Designing a minibinder against a Zn-ribbon-like motif containing protein

The surface this binder covers on the Zn-ribbon-like motif containing protein from Saccharomonospora cyanea has two parts: an exposed β-strand edge and, beside it, a largely hydrophobic patch formed by helices and strands. The 63-residue minibinder pairs its third strand with that edge and lays its helix across the patch.

Target sequence: MSLVLDFLNTRDVEAGTDVLRGERDWEAWAAARGLTADPLPEAVRAREALRAATGDREADGDTAPAVHISVRASPSVDGVVFEAYTAVAAVYAAAARLTALGEWGRVKICPADDCRWAFHDRSRNRSRTWCSMRVCGNRQKARAFRQRSTPSTTHMEQSCG

Starting binder sequence: MVEVKVYRIKDGELMPLRFTPASVEEELAAVARFLALTAEMVRKAPNKSDDYLVNITIEPLPN

Predicted complex (target, then binder):
């Protein structure tokens, strides 16, 4: 779980930063996790694909370049273990494991446009909408109230989450 | 196109698995499905001492 969230959160909209903006930060990110950095364009492509798989409509629809990754599959007491040496391969193996366990639906992107942080929904019924109700939930409720109270806006927002 | 090629280290390439997703968001589901099929193959293999190399290629979607 944490590796997948960490990779999705290489983009930090609120801070205005992106680990994948340059090769130096990307290489450091991978090395800190004992992994080899994949080519930067492939890492960007993979992050956008995985964010789209969470249902993030802001994920870039550009599908270039191709992504090439390898994993080693070995029998274990718990079935089969996938081992990876590159960061993108490790993330995909972890994401695929979550999907196989029916847990991918707990990986969510905050719907606030100025946040879009990836988080783990630990609620029993998978019903969390915001990465933090205290911060993002309340901020969005305050924003919606101001929009309804402002004379210049008359349309209804149709957000159902 | 998502393509997964599975190699048993001593025996070479096994049959590849291929799927052309309609969108970027379908790519993870394809990868996960193919890794799950690979895991079943490895689990059912008669010789449990073998390791497998799994090469995954995720090609650009057509326009």

All structures and changes in binding described here are computed by a model that assesses predicted interfaces, and none is measured. Each step makes one or more substitutions in the reference, meaning the best binder so far, and is compared with it.

We begin with p.Ala32Ile, p.Ala39Lys and p.Asp51Leu, and predicted binding gets much worse. In the reference, binder Ala32 rests on target Ala96 and Thr99, binder Ala39 on target Val80 and Phe82, and binder Asp51 forms a salt bridge with target Arg72 and a hydrogen bond with Ser74. The variant cannot be placed reliably. Putting a charge against nonpolar residues and removing a salt bridge are both plausible costs, but this step cannot separate them.

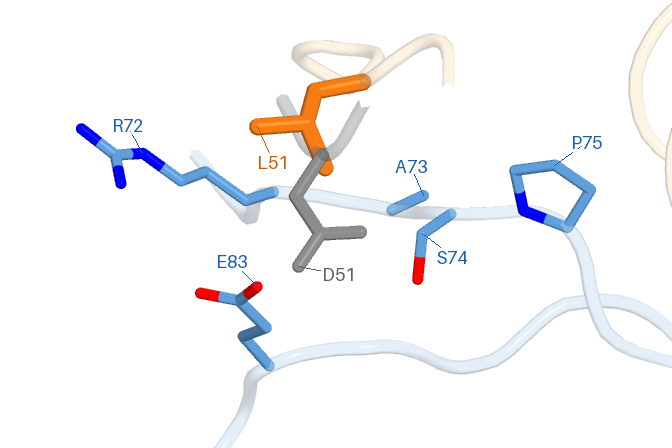
The p.Asp51Leu site near target Arg72 and Ser74, with the old side chain gray, the new one orange and target residues blue. Here and below, any dashes link polar atoms that lie close in one sampled model; the description keeps to bonds found in a majority of the models.

The effect of p.Val42Arg on predicted binding is strongly detrimental. Binder Val42, on the helix, sits against target Pro75 and Val80, and with arginine the model finds no convincing complex. A long, charged side chain presumably suits this nonpolar spot poorly.

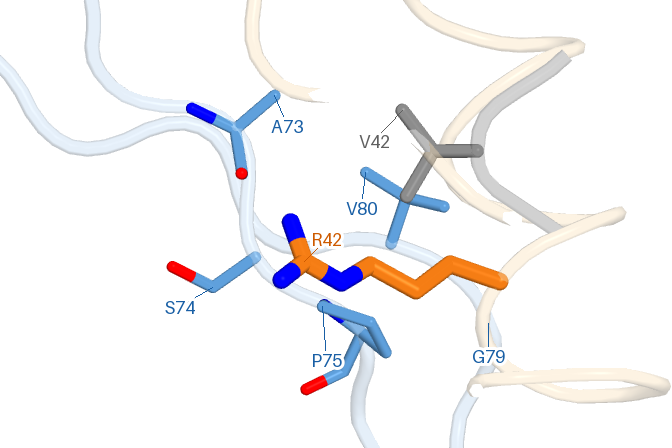
The p.Val42Arg variant laid onto the reference pose, near target Pro75 and Val80.

After p.Leu35Gln, the predicted affinity is far lower. Binder Leu35 reaches from the middle of the helix to target Phe82, whereas the glutamine variant has no dependable placement. The two side chains are similar in size, so the likely problem is burying a polar amide.

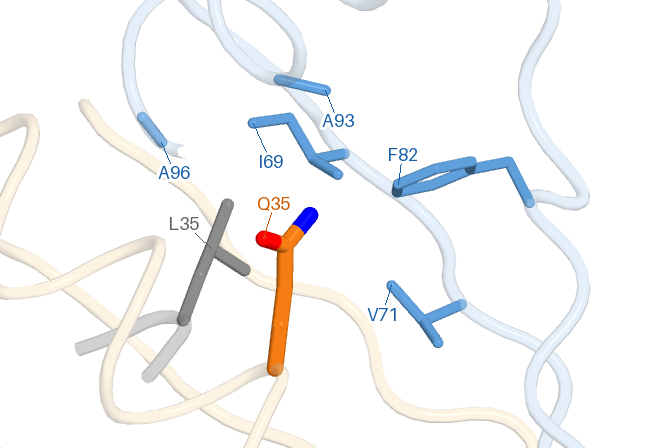
The p.Leu35Gln site, with target Val71, Phe82 and Ala96.

What p.Leu35Asp, p.Val42Gln and p.Thr57Ser do together is sharply reduce predicted binding. Both helix substitutions put polar groups where hydrocarbon met the target, and serine drops a methyl group from binder Thr57, a strand residue lying against target His68. No reliable complex emerges, so individual effects remain unresolved.

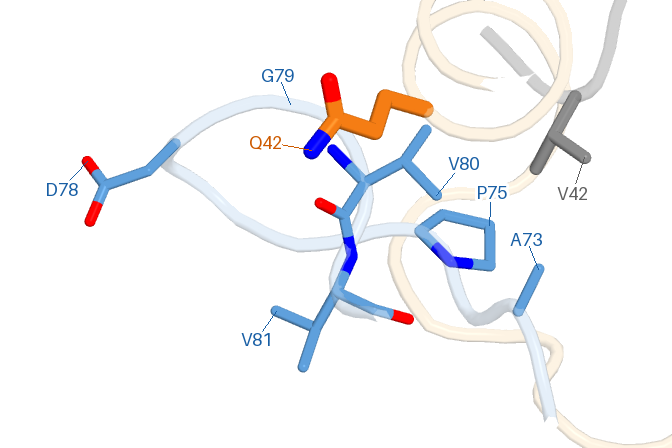
The p.Val42Gln site near target Pro75 and Val80, with the variant laid onto the reference pose.

The design with p.Val42Ile, p.Tyr52Gln and p.Leu61Phe is predicted to be a far weaker binder than the reference. Isoleucine keeps binder position 42 hydrophobic, binder Tyr52 bonds to target Ala73 through its backbone, and binder Leu61 has no persistent contact. The old contacts therefore offer little explanation, and the variant's placement is too uncertain to supply new ones.

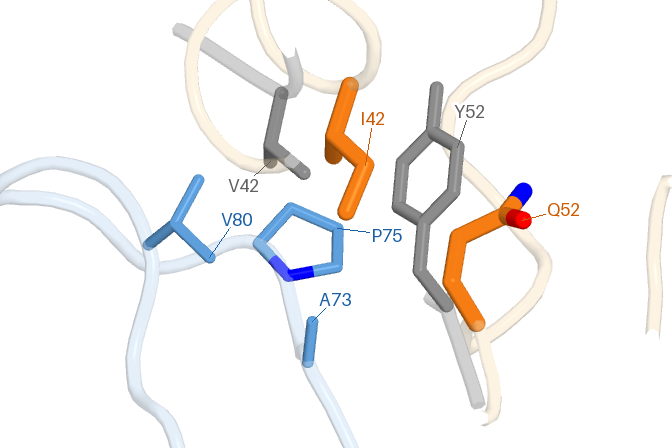
The p.Val42Ile and p.Tyr52Gln sites, with target Ala73, Pro75 and Val80.

In the p.Glu27Ala variant, the modelled association is much weaker than in the reference. Binder Glu27, near the start of the helix, forms a salt bridge with target Arg45. Alanine cannot, and the model no longer settles on a binding arrangement, which suggests that this charge pair helps position the helix.

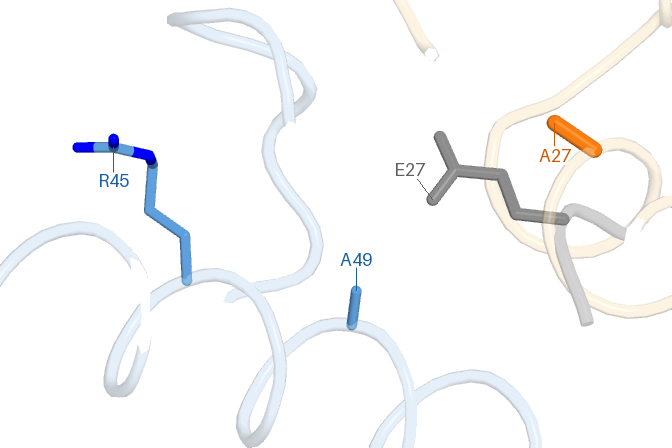
The p.Glu27Ala site, with target Arg45 and Ala49.

When it comes to p.Leu35Gly, predicted binding gets much worse. Glycine only grazes target Phe82. Binder Val31 gains contact with target Ala96, but the salt bridge to target Arg45 goes, as do the contacts of binder Leu28 with target Leu50 and binder Pro60 with target Thr63. Glycine probably leaves a cavity and loosens the helix.

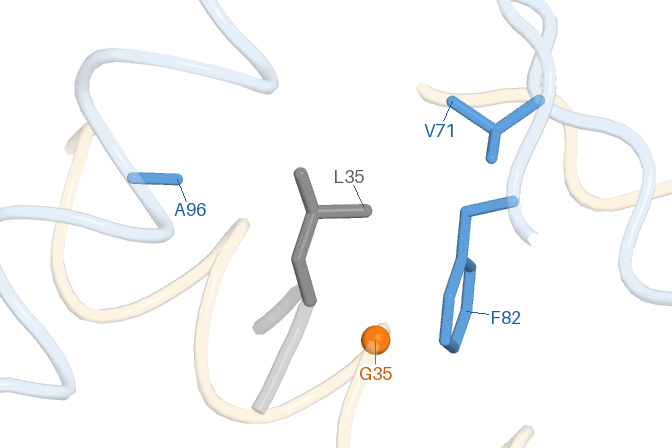
The p.Leu35Gly site, with target Val71, Phe82 and Ala96.

The computed effect of p.Asp50Tyr is strongly unfavorable. Binder Asp50 lies in the loop before the pairing strand and only brushes target Pro75, yet the tyrosine variant cannot be docked with confidence. So slight a contact does not explain the loss, though the aspartate might help shape the loop.

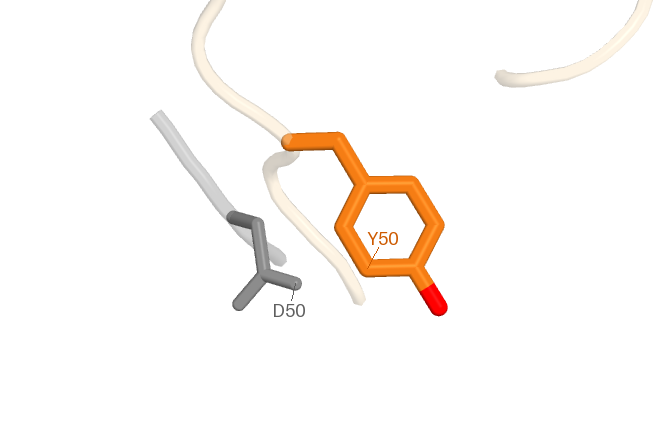
The p.Asp50Tyr site, with no target residue close enough to be drawn.

After p.Leu35Asp, this time alone, the expected affinity is far lower. A carboxylate replaces the leucine that met target Phe82, and no trustworthy complex results. Stripping water from a charge to bury it is expensive, which fits the result with glutamine.

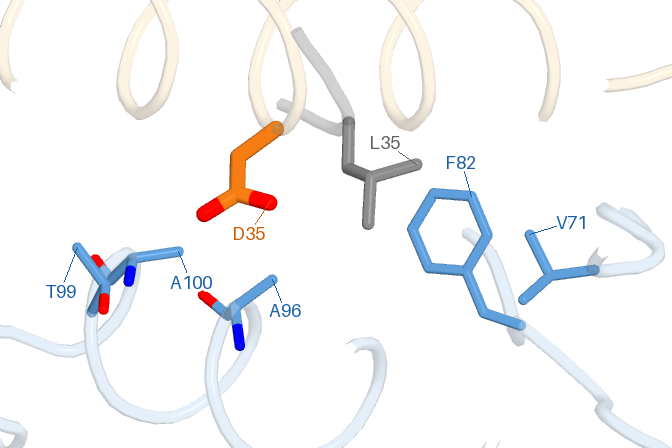
The p.Leu35Asp variant laid onto the reference pose, near target Val71, Phe82 and Ala96.

What p.Glu59Thr does is improve predicted binding. Binder Glu59, at the end of the pairing strand, makes only glancing contact with target Arg45 and Ala66, and threonine just skims Ala66. Elsewhere, binder Asp51 settles against target Ser74. These small shifts hardly explain the gain, although threonine's preference for β-strands may contribute. This variant becomes the reference, and Thr59 is carried forward.

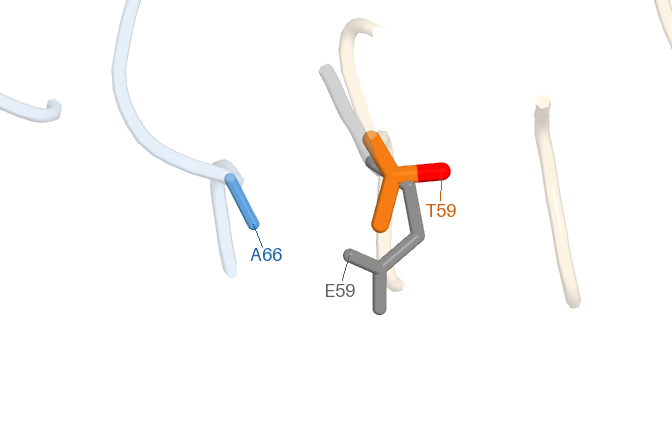
The p.Glu59Thr site, with target Ala66.

The design with p.Glu27Lys, p.Tyr52Leu and p.Ile56Thr is a far weaker predicted binder than the reference. Lysine brings a like charge toward target Arg45, binder position 52 loses its ring, and threonine puts a hydroxyl where binder Ile56 lay against target Ile69. The model cannot place this variant reliably. The charge reversal is a natural suspect given the alanine result, but it is not isolated here.

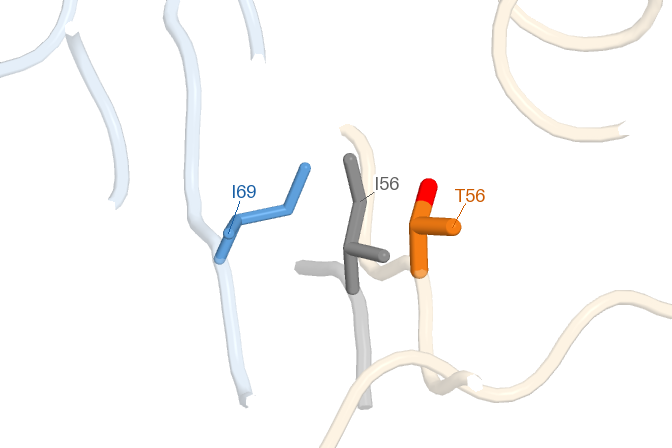
The p.Ile56Thr site, with target Ile69.

In the variant with p.Leu28Ile, p.Lys48Arg and p.Tyr52Glu, the computed association is much weaker. At binder position 28, isoleucine keeps leucine's contacts with target Leu50, Tyr92 and Ala95 but loses Ala53 and Trp104. Binder Arg48 gives up lysine's faint touch on target Pro75, while binder Glu52 retains the backbone bond to target Ala73. Binder Val54 also loses its packing against target Val71. Looser packing may contribute, though no single substitution can be blamed.

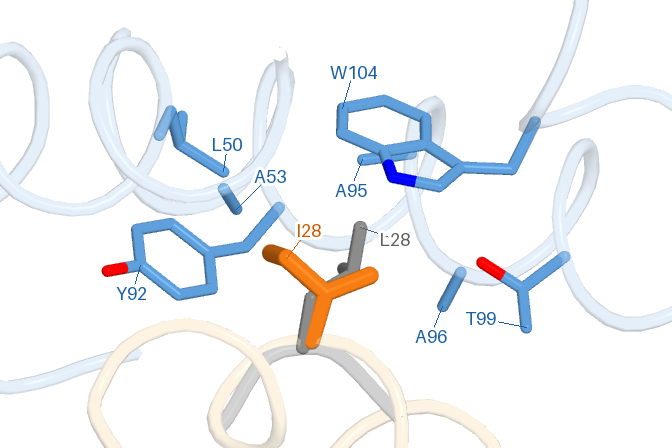
The p.Leu28Ile site, with target Leu50, Ala53, Tyr92, Ala95 and Trp104.

As for p.Ala39Leu, predicted binding gets much worse. Binder Ala39 touches both target Val80 and Phe82, but the larger leucine keeps only Val80. Along the helix, binder Leu35 gains target Ala96 while binder Leu28 loses target Ala95. The helix seems to sit so close here that extra bulk shifts it.

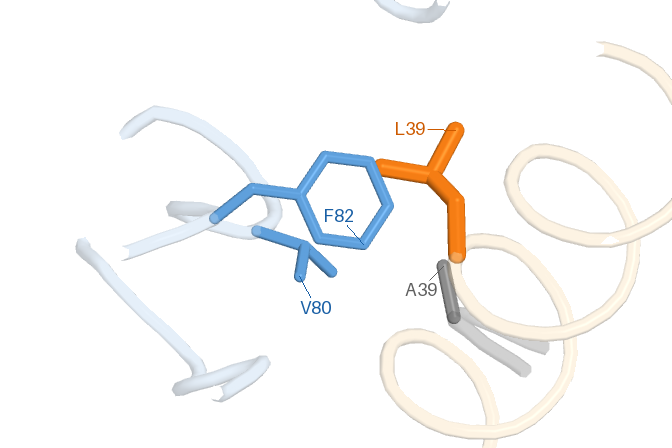
The p.Ala39Leu site, with target Val80 and Phe82.

The combined effect of p.Leu28Ala, p.Ala32Leu and p.Val42Ile on predicted binding is favorable. Binder Ala28 now meets just target Ala49 and Leu50. One turn along, binder Leu32 takes over target Ala95 and Trp104 from the old Leu28, keeping Ala96 but not Thr99. Binder Ile42 retains target Pro75 and Val80. Binder Leu35 adds target Tyr92 and Ala96, and binder Glu27 adds target Ala49, while binder Val24, Glu25 and Ile58 each give up some contact. Swapping large and small side chains may seat the helix better, but the credit belongs to the set. All three substitutions pass into the new reference.

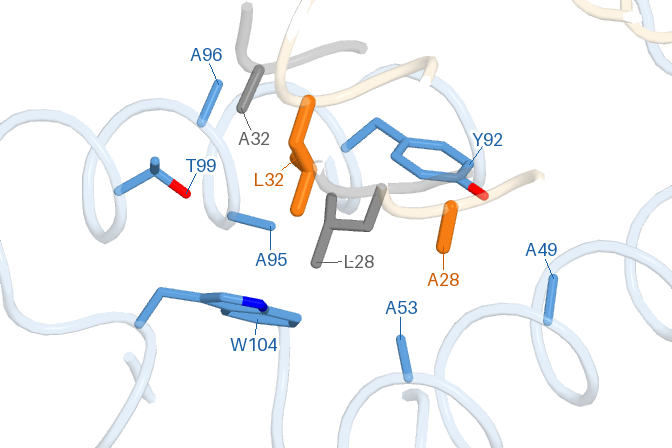
The p.Leu28Ala and p.Ala32Leu sites, with target Ala49, Ala95, Ala96 and Trp104.

After p.Met15Lys, p.Leu35Phe and p.Arg43Glu, the predicted affinity is lower. Binder position 15 stays clear of the target, and binder position 43 moves from target Gly79 to Val80. Binder Phe35 keeps target Phe82, Tyr92 and Ala96 and adds Val71 and Ala93. These added contacts do not account for the decline, and any of the substitutions could be involved.

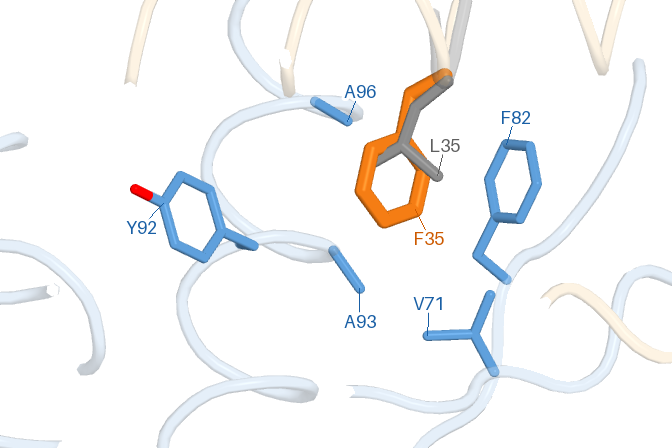
The p.Leu35Phe site, with target Val71, Phe82, Tyr92, Ala93 and Ala96.

What p.Leu32Tyr, p.Ala39Val and p.Pro60Tyr do is greatly reduce predicted binding. Binder Tyr32 adds target Leu50 and Thr99 and a hydrogen bond to Trp104, while binder Val39 keeps alanine's partners. Binder Tyr60 trades proline's packing against target Pro65 and Ala66 for Arg45, Ala49 and Val67, plus a backbone bond to Pro65. However, binder Glu27 parts from target Ala49, and binder Val54 loses its packing with target Val71. Crowding from the larger side chains is one possible reading.

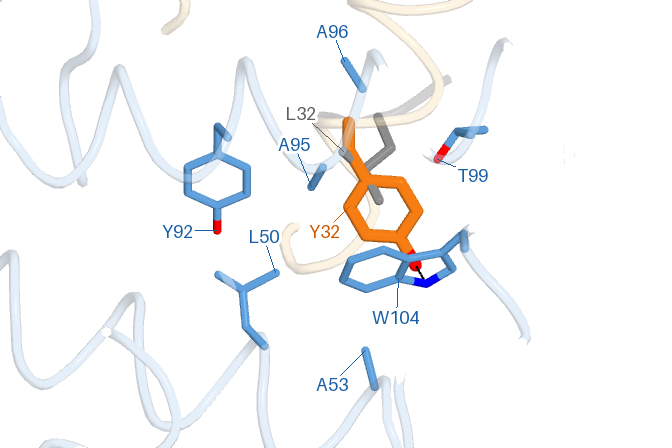
The p.Leu32Tyr site, with target Leu50, Ala95, Ala96, Thr99 and Trp104.

The design with p.Leu35Phe alone is predicted to bind more weakly than the reference. The ring again adds target Val71 and Ala93 to leucine's partners, so this substitution is enough to cause a decline despite touching more of the target. A rigid aromatic ring may simply fit this pocket less comfortably than leucine.

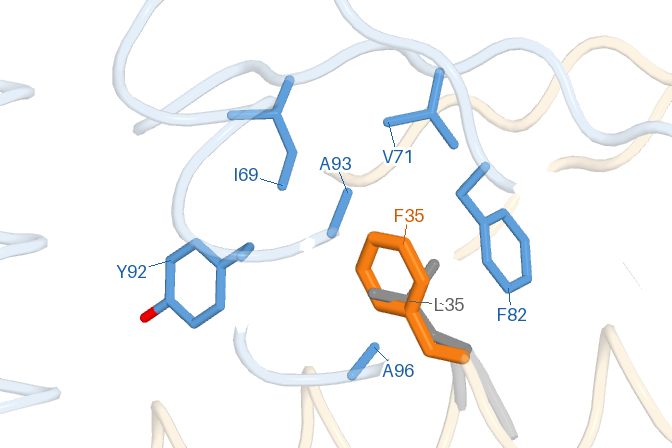
The p.Leu35Phe site, with target Ile69, Val71, Phe82, Tyr92, Ala93 and Ala96.

In the variant with p.Val31Ile, p.Leu35Ile and p.Thr59Asn, the modelled association is much weaker. Binder Ile31 still meets target Tyr92, binder Ile35 keeps leucine's partners, and binder Asn59 gains a backbone hydrogen bond to target Arg45. Binder Leu32, Ile42 and Leu61 pick up contacts too, while binder Val54 loses its packing against target Val71. The contacts leave so large a drop unexplained, though isoleucine is less suited to a helix than leucine, and asparagine less suited to a strand than threonine.

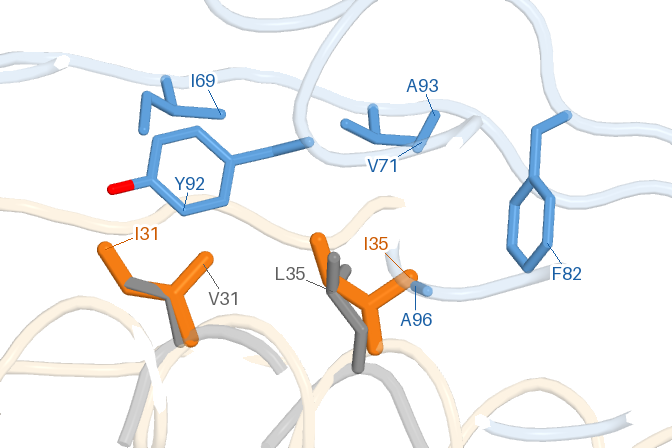
The p.Leu35Ile and p.Val31Ile sites, with target Phe82, Tyr92 and Ala96.

The best design overall carries p.Leu28Ala, p.Ala32Leu, p.Val42Ile and p.Glu59Thr. It is predicted to bind far better than the starting design, and its interface is modelled with confidence.

Final binder sequence: MVEVKVYRIKDGELMPLRFTPASVEEEAAAVLRFLALTAEMIRKAPNKSDDYLVNITITPLPN

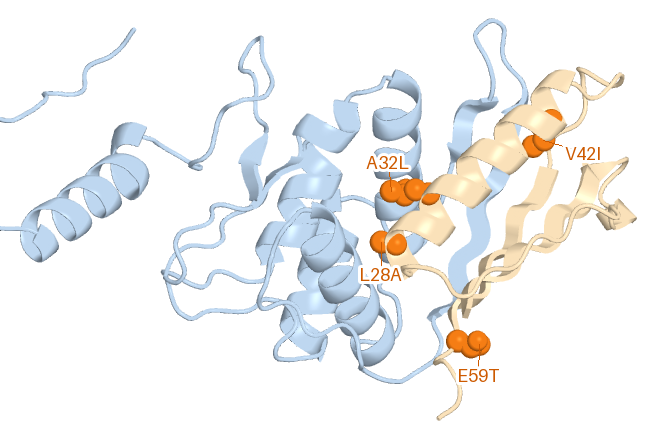
The whole final complex, with the target pale blue, the binder pale orange and the side chains that differ from the start as orange spheres.

Against this target, the predictions favor a helix with nonpolar side chains of closely matched size. Binder position 35 wants leucine against target Phe82, Tyr92 and Ala96, and position 39 a small alanine against target Val80 and Phe82. Binder Val31 covers target Tyr92. Binder Ala28, Leu32 and Ile42 are favored as a set, meeting target Ala49 and Leu50, then Ala95, Ala96 and Trp104, then Pro75 and Val80.

Alongside the helix, binder Tyr52, Val54, Ile56 and Ile58 pair through their backbones with target Ala73, Val71, Ile69 and Val67, with threonine preferred to glutamate at binder position 59. Acidic residues flank the interface: binder Glu27 pairs with target Arg45, and binder Asp51, altered only in combination, with target Arg72.

The predictions argue against polar residues, glycine or phenylalanine at binder position 35, leucine at 39, arginine at 42, tyrosine at 50 and loss of the acid at 27. They also caution against enlarging a side chain merely to touch more of the target.